Side-chain changes in a minibinder against a PKD domain-containing protein

The surface covered by this 69-residue minibinder consisted of an exposed strand edge, a stretch of loop rich in aromatic residues and prolines, and a small polar loop nearby. It belonged to a PKD domain-containing protein from a candidate division WOR-3 bacterium. Every structure and binding outcome here came from a model, and none was measured.

Target sequence: MNSQWRRVIYFLLLVVTVGCQNQPPSVPILWGPQRGRPNDTLVFSMISLDKEGDSIAYLIEINQESLFGWSQWFPPGIEVNQQLSFNDTGSYILRVKARDSQHESGWSDEYQVWIRLYLPSVPRKPSGPDSAVVGVPVTFYTSGLHPLDELVSFQFWWGDTTGDWSGFVMPGTVVRDSHTFNSAGTFEVRCRAKDKEGCVSGWSAPETIFIYNAQSH

Starting binder: MRLRLDSDDDDYVTYTLTDDDGNEYIIRVPKNSSPDDYDGGLSATVFVEEGDGYRTYTFPANARVRKKK

The predicted pose of the binder on its target:
């Protein structure tokens, strides 16, 4: 009686524990920058959940190769950050999976990163007056972006001379510059951008201004 | 999530992290490097309730986590 009951109780406990397996962690979400330069330090983030509250480790692959193996354990539901740098230009595909002590998740969606020698975007065509009087200063405006959201500086070409580079501003900031034309005529005003690395965009589309003498009829 | 400082001694700083479900995690941050430390540069960021808002705490990759139960 005692040995049969001990077997039955032990067997029931084993069946209960085997039938109540932990669920794997959720498939991680992976996010970060989509673009960078060679040797930039880029930060990628991941998060995974576990319904049982079990600790989670992560495995990161780049182009289907694991750099570091499984990470140390983290609480579920917190942001985990990985610093990466890429020596060569190219396209890199990141993915991550998670595990608890018993199960692995599936892989995250693939996350593509482009490593290139990025340049500032060509600025908007300058905005300004259609005409002005010889000797009277005129003001033109422009703005531009950067594929890496880096600070940009702008330079106007006035059709007769080159302006100075502006201070560095956030992409999308409208900048202005002024110029005085010393001769009557038609001039094409353009602008270009540079970043702090010294990379320079092409010239914008032209904006035409007509310069006339005040005593003309 | 809520974070409590439990102790700060010569070798470790120890915290308890409590999630919204009441699970508690002991987080032990060594003050010195160990051969067993993960060297992948991986850190963790926790958004912790503080007053009417949230504050960010970042734990280094050598932090050791154990679920309290």
């Amino acid at each position: 009686m005692n040995s049969q009951w001990r077997r039955v109780i032990y067997f029931l406990l084993l069946v209960v524990t085997v039938g109540c397996q932990n669920q794997p962690p959720s498939v991680p979400i992976l996010w970060g920058p989509q673009r960078g330069r060679p040797n930039d330090t880029l930060v990628f983030s991941m998060i995974s959940l576990d319904k049982e509250g079990d600790s989670i480790a992560y495995l990161i692959e780049i182009n289907q190769e694991s750099l570091f193996g499984w990470s140390q354990w983290f609480p579920p539901g917190i942001e985990v950050n990985q610093q990466l740098s890429f020596n060569d230009t190219g396209s890199y595909i990141l993915r991550v999976k998670a595990r608890d002590s018993q199960h692995e998740s599936g892989w995250s969606d693939e996350y593509q990163v482009w490593i290139r020698l990025y340049l500032p975007s060509v600025p908007r065509k300058p905005s300004g007056p259609d005409s002005a009087v010889v000797g009277v200063p005129v003001t033109f405006y422009t703005s531009g972006l950067h594929p890496l959201d880096e600070l940009v500086s702008f330079q106007f070409w006035w059709g007769d001379t080159t302006g100075d580079w502006s201070g560095f501003v956030m992409p999308g900031t409208v900048v202005r510059d002024s110029h005085t034309f010393n001769s009557a005529g038609t001039f094409e005003v353009r602008c270009r951008a540079k970043d702090k690395e010294g990379c320079v965009s092409g010239w914008s589309a032209p904006e035409t201004i007509f310069i006339y003498n005040a005593q003309s009829h | 999530m809520r974070l409590r400082l439990d102790s700060d001694d010569d070798d470790y700083v120890t915290y308890t992290l409590t999630d919204d479900d009441g699970n508690e995690y002991i987080i032990r941050v060594p003050k010195n490097s160990s051969p067993d430390d993960y060297d992948g540069g991986l850190s963790a960021t926790v958004f912790v309730e503080e007053g009417d808002g949230y504050r960010t705490y970042t734990f280094p990759a050598n932090a050791r986590v154990r679920k309290k139960k």

In the starting model, the binder's fourth strand paired through Ser43 and Thr45 with the target's Asn81 and Glu79. Binder residues Met1, Leu42, Ala44, Val46 and Val65 covered the hydrophobic patch formed by target Phe74, Pro75, Ile78 and Val80, while Tyr25 and Lys67 reached the loop around target Gly53. Each mutant was made from the best design up to that point, which I call the working design, and compared with it. Changed residues always belong to the binder.

The first mutant had alanine in place of Gly40, and the takeaway was that predicted binding deteriorated. The backbone of this loop glycine had hydrogen-bonded to target Gln82, and the mutant could not be placed reliably on the target. Glycine allows backbone angles that alanine disfavors, so the loop may have needed that freedom.

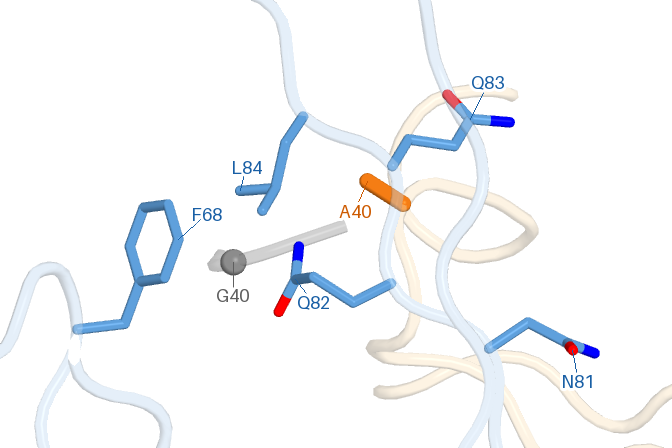
Alanine (orange) in place of Gly40 (gray), laid onto the earlier pose near target Phe68, Asn81 and Gln82 (blue). Each close-up shows one of several predicted models, with close polar atoms joined by dashes; only those that persist from model to model count as bonds in the text.

In the mutant with tryptophan in place of Tyr25, predicted recognition of the target was about equal to that of the working design. From the third strand, the tyrosine had hydrogen-bonded to the backbone of target Gly53 and rested against Pro75 and Pro76. Another aromatic ring could plausibly cover those prolines, but the mutant's pose was uncertain, so the tie was weak evidence. Tyrosine stayed.

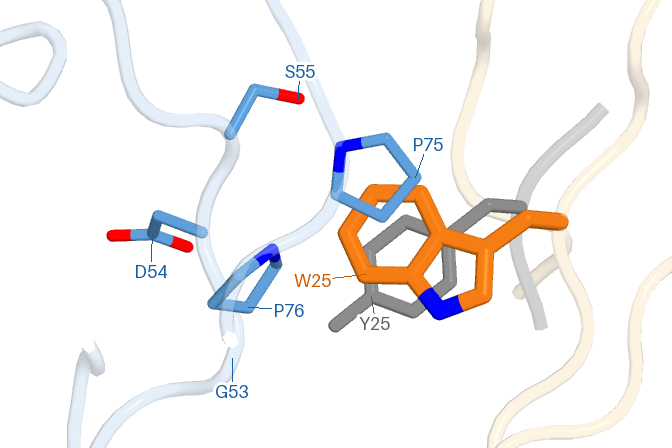
Tryptophan in place of Tyr25, with target Gly53, Pro75 and Pro76.

Next came tyrosine in place of Phe47 together with proline in place of Val65, in summary a predicted setback. Phe47 had only grazed target Glu79, whereas Val65 had lain against target Phe74 and Pro75. No dependable pose emerged. Proline lacks a backbone NH and may have disturbed the sixth strand, though the two changes could not be judged separately.

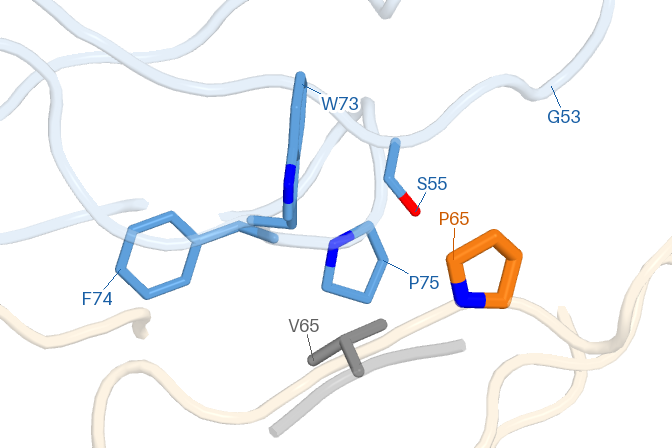
Proline in place of Val65, laid onto the earlier pose near target Phe74 and Pro75.

When histidine was put in place of Phe47, the model indicated that binding should strengthen greatly. The histidine, on the fourth strand, made no consistent contact with the target, losing even the light touch on Glu79. Elsewhere, the backbone of binder Leu42 gained a hydrogen bond to target Gln72. Removing a large, little-used hydrophobic ring may have let the strand settle differently, but the contacts hardly explained so large a gain. This became the working design.

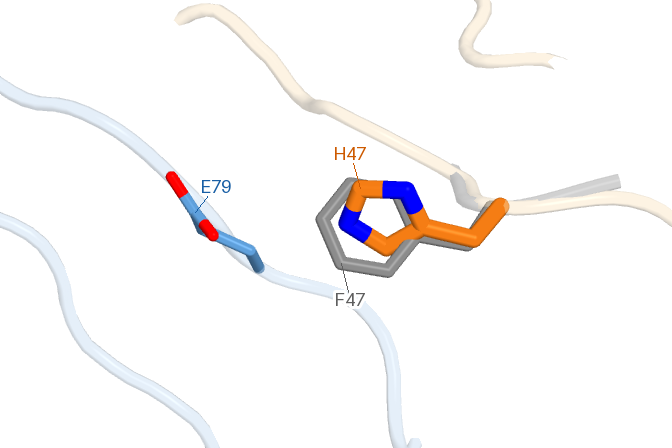
Histidine in place of Phe47, beside target Glu79.

Predicted binding after glycine went in place of Ala61 remained comparable. This loop position lost its backbone hydrogen bond to target Gln72, as did binder Leu42, while binder Gly41 gained a backbone pairing with target Gln83. The losses and the gain may have roughly cancelled, and Ala61 was kept.

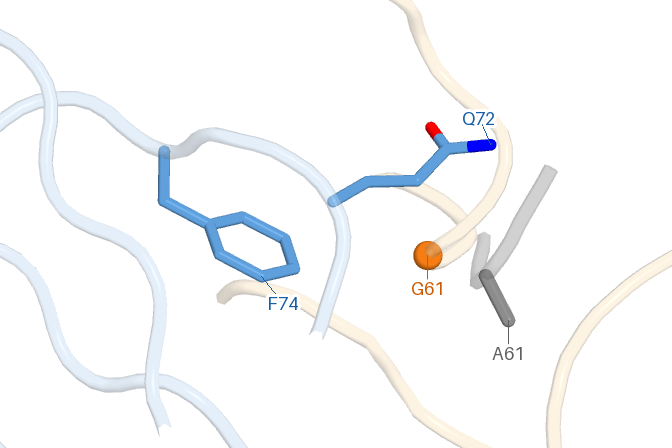
Glycine in place of Ala61, near target Gln72 and Phe74.

With valine in place of Tyr25, modelled binding was severely impaired. The mutant had no trustworthy position on the target. Valine has neither a hydroxyl for the backbone of target Gly53 nor a broad face for Pro75 and Pro76. Since tryptophan had roughly tied, the missing ring and reach seemed a likelier cause than the hydroxyl alone.

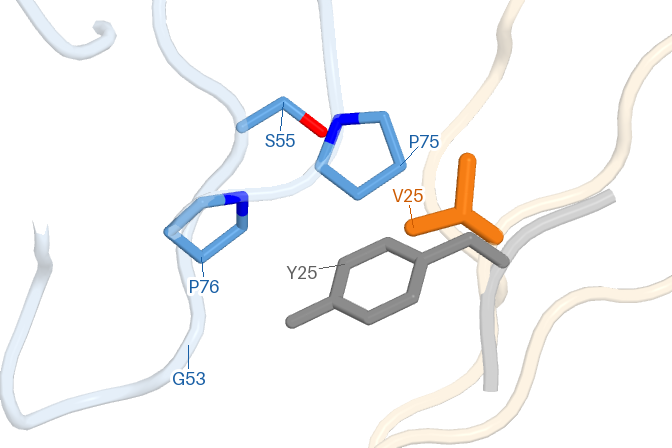
Valine in place of Tyr25, laid onto the earlier pose near target Gly53, Pro75 and Pro76.

For phenylalanine in place of Met1, the takeaway was that predicted binding deteriorated sharply. The terminal methionine had leaned on target Ile78, and the model could not settle on a pose for the mutant. Both side chains are hydrophobic, so shape may have mattered: methionine can bend around a branched neighbor in a way that a rigid ring cannot.

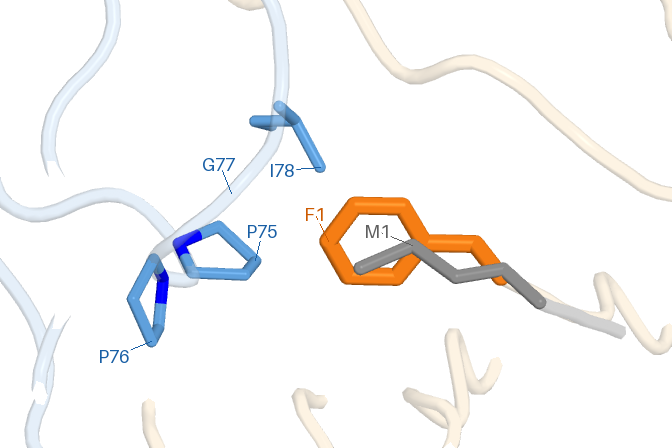
Phenylalanine in place of Met1, laid onto the earlier pose near target Pro76 and Ile78.

In the mutant with valine in place of His47, predicted recognition improved over the working design. Neither residue held a lasting contact with the target, so the interface offered no direct explanation. Valine's branched side chain favors strand conformations and may have steadied the strand that paired with the target. Val47 was carried forward.

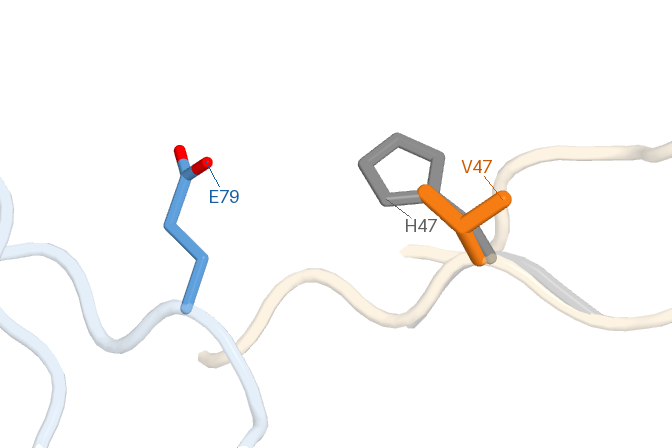
Valine in place of His47, beside target Glu79.

Alanine in place of both Tyr25 and Ser43 amounted to a large predicted setback. Tyr25 had bridged target Gly53 and the two prolines, Ser43 had paired with the backbone of target Asn81, and the mutant's placement was unreliable. Alanine can still form backbone hydrogen bonds, and valine at position 25 had already fared very poorly, so losing the ring may have been enough. The effect of changing Ser43 remained unknown.

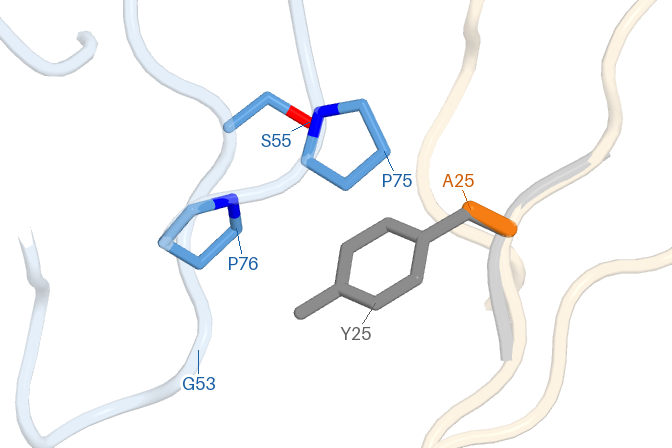
Alanine in place of Tyr25, laid onto the earlier pose near target Gly53, Pro75 and Pro76.

When valine was put in place of Tyr38, binding was expected to weaken. This loop tyrosine had touched target Phe68 and Ser71 at the start, but it had no regular target contact in the working design, and neither did the valine. The contacts left the loss unexplained, though the ring may have supported the binder's own loop.

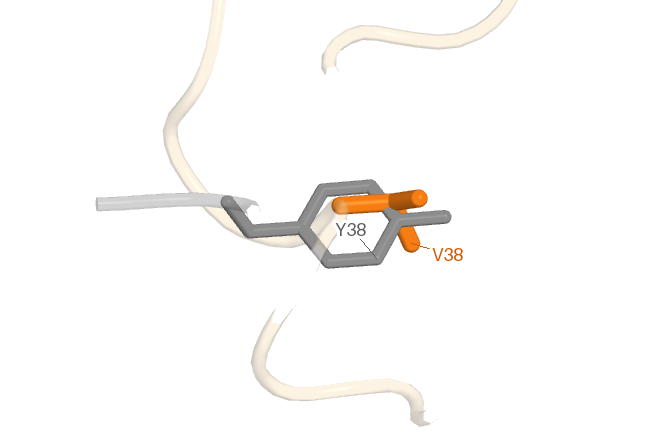
Valine in place of Tyr38, with no target residue close enough to be drawn.

After methionine went in place of Leu42 and phenylalanine in place of Val46, computed binding deteriorated. Leu42, just ahead of the pairing strand, had nestled among target Met46, Ser71, Phe74, Val80, Asn81 and Gln82. Methionine kept most of these neighbors, adding Tyr58 and losing Asn81, while the binder's Phe46 met target Ile78 as valine had. The bulkier pair may have fitted less snugly, but neither change could be blamed individually.

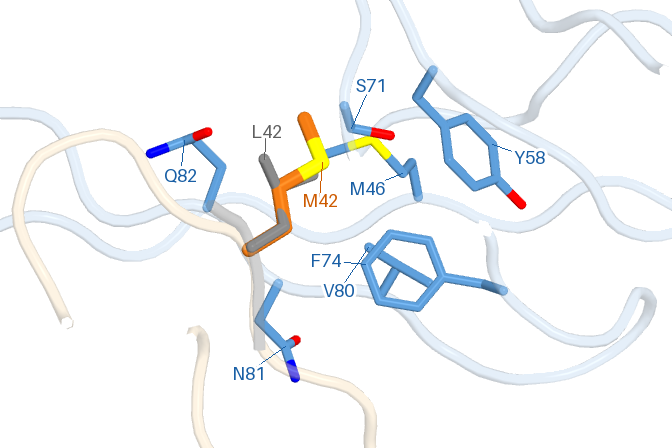
Methionine in place of Leu42, among target Tyr58, Phe74, Val80 and Gln82.

With serine in place of Met1 and glutamine in place of Asn23, predicted binding was badly impaired. Asn23 had merely brushed target Glu52 and Gly53, while Met1 had covered Ile78. The model gave no firm pose. A short, polar serine would be a poor partner for isoleucine, which made it the likelier culprit, although the glutamine could have contributed.

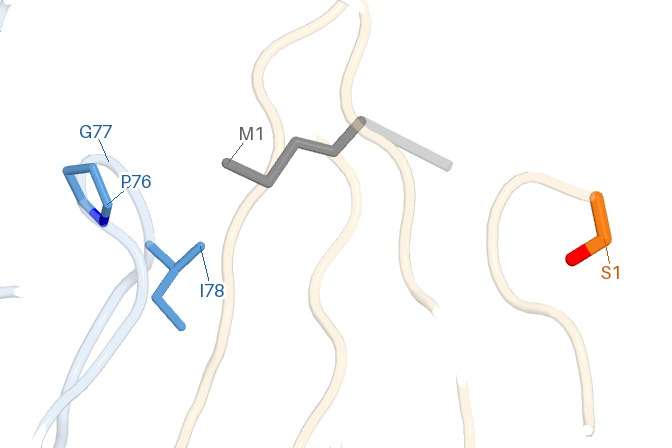
Serine in place of Met1, laid onto the earlier pose near target Pro76 and Ile78.

The takeaway for asparagine in place of Asp21 was that predicted binding held steady. This loop position did not engage the target before or after, which fitted the indifference to losing its charge. The working design kept Asp21.

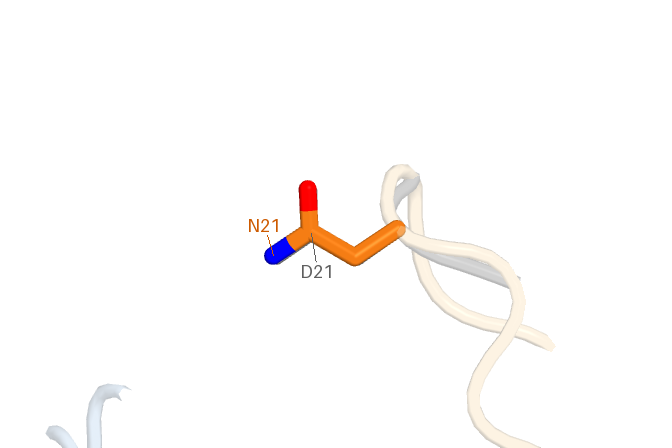
Asparagine in place of Asp21, with no target residue near enough to be shown.

In the mutant with tryptophan in place of Val65 and isoleucine in place of Lys68, predicted recognition was better than in the working design. Trp65 kept valine's contacts with target Phe74 and Pro75, extended to Ile78, and made a backbone hydrogen bond to Gln72. Position 68 stayed clear of the target. On the binder, Ser43 gained a further hydrogen bond to target Asn81 and the Ala63 backbone bonded to Gln72, while Leu17 lost target Pro75 and Leu42 lost target Met46 and Gln72. Fuller coverage of the hydrophobic patch by the broad indole ring was a plausible reason for the gain, but neither change was tested alone. Both entered the working design.

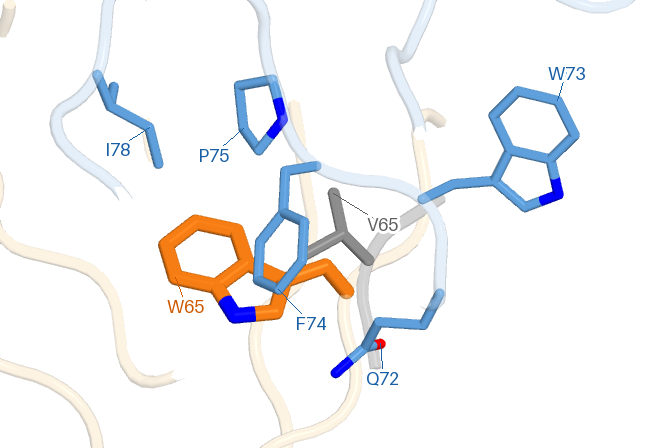
Tryptophan in place of Val65, with target Gln72, Phe74, Pro75 and Ile78.

In summary, tyrosine in place of Ala44 was a major predicted setback. From the pairing strand, alanine had touched target Phe74, and tyrosine also reached Ile78 and Val80. Binder Gly40, Gly41 and Ala61 even gained backbone hydrogen bonds to the target. However, binder Leu42 came away from target Ser71, Val80 and Asn81. The ring probably crowded a space suited to a methyl group and displaced the leucine.

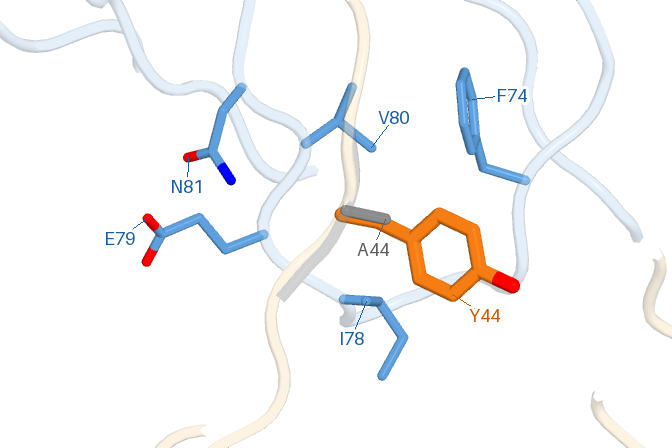
Tyrosine in place of Ala44, against target Phe74, Ile78 and Val80.

When leucine was put in place of Met1 and alanine in place of Thr45, binding was expected to weaken greatly. Besides pairing backbones with target Glu79, Thr45 had lain against that residue and hydrogen-bonded to Asn81. The mutant's pose was unresolved. Alanine lacks threonine's hydroxyl and strand preference, and leucine might meet target Ile78 less well than methionine, so either change could have been responsible.

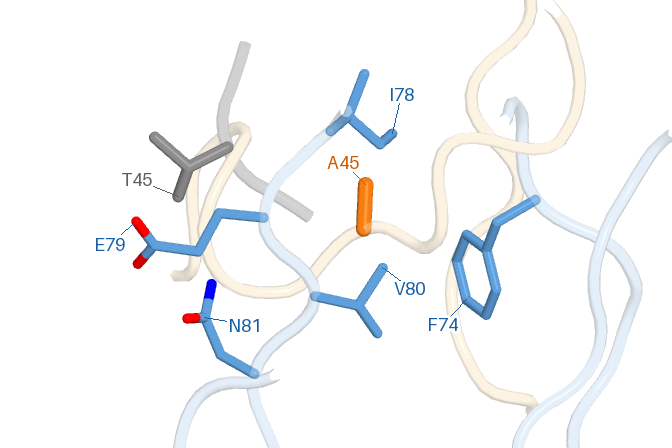
Alanine in place of Thr45, laid onto the earlier pose near target Glu79 and Asn81.

Modelled binding after asparagine went in place of Asp39 and threonine in place of Lys67 deteriorated. Position 39 only skimmed target Phe68 either way. Lys67, on the sixth strand, had hydrogen-bonded to the backbone of target Gly53 and formed a salt bridge with Asp54, and threonine replaced these with a hydrogen bond to Ser55. Binder Trp65 gained side contact with target Gln72, but Tyr25 lost its hold on target Gly53 and Pro76. Losing the long, positive side chain probably loosened this end of the interface, though the Asp39 change could not be excluded.

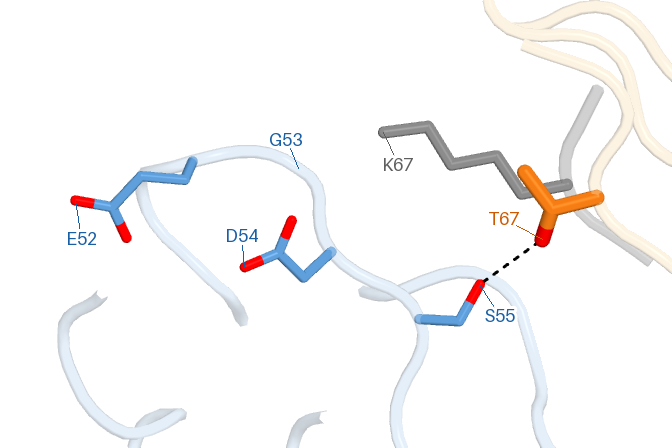
Threonine in place of Lys67, beside target Gly53, Asp54 and Ser55.

The best design overall therefore carried Val47, Trp65 and Ile68. Its predicted binding was far better than that of the starting binder, and its interface was modelled with confidence.

Final binder: MRLRLDSDDDDYVTYTLTDDDGNEYIIRVPKNSSPDDYDGGLSATVVVEEGDGYRTYTFPANARWRKIK

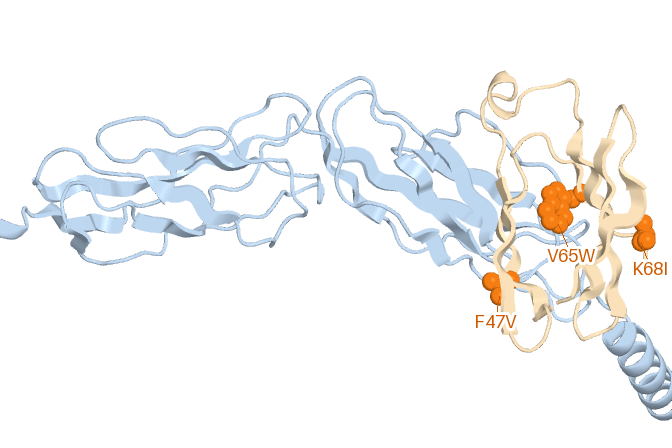
The final complex, with the target pale blue, the binder pale orange and the side chains that differ from the start as orange spheres.

For this target, the predictions favored a binder strand paired with Glu79 and Asn81, with the binder's Ser43 and Thr45 offering hydroxyl groups to Asn81. Over the target's Phe74, Pro75, Ile78 and Val80, they favored hydrophobic side chains sized to the space: leucine at binder position 42, a small alanine at 44, valine at 46, flexible methionine at 1 and tryptophan at 65, the last tested only alongside Ile68. Toward the target's prolines and its Gly53 and Asp54 loop, they favored an aromatic ring at binder position 25 and lysine at 67. Away from direct contact, valine did best of the residues tried at 47, and Tyr38 was worth keeping.

The models argued against shrinking Tyr25, replacing Gly40 with alanine, and putting a ring at position 1 or 44. Proline at 65 and the loss of Thr45 or Lys67 also looked unfavorable, though that evidence came only from paired changes.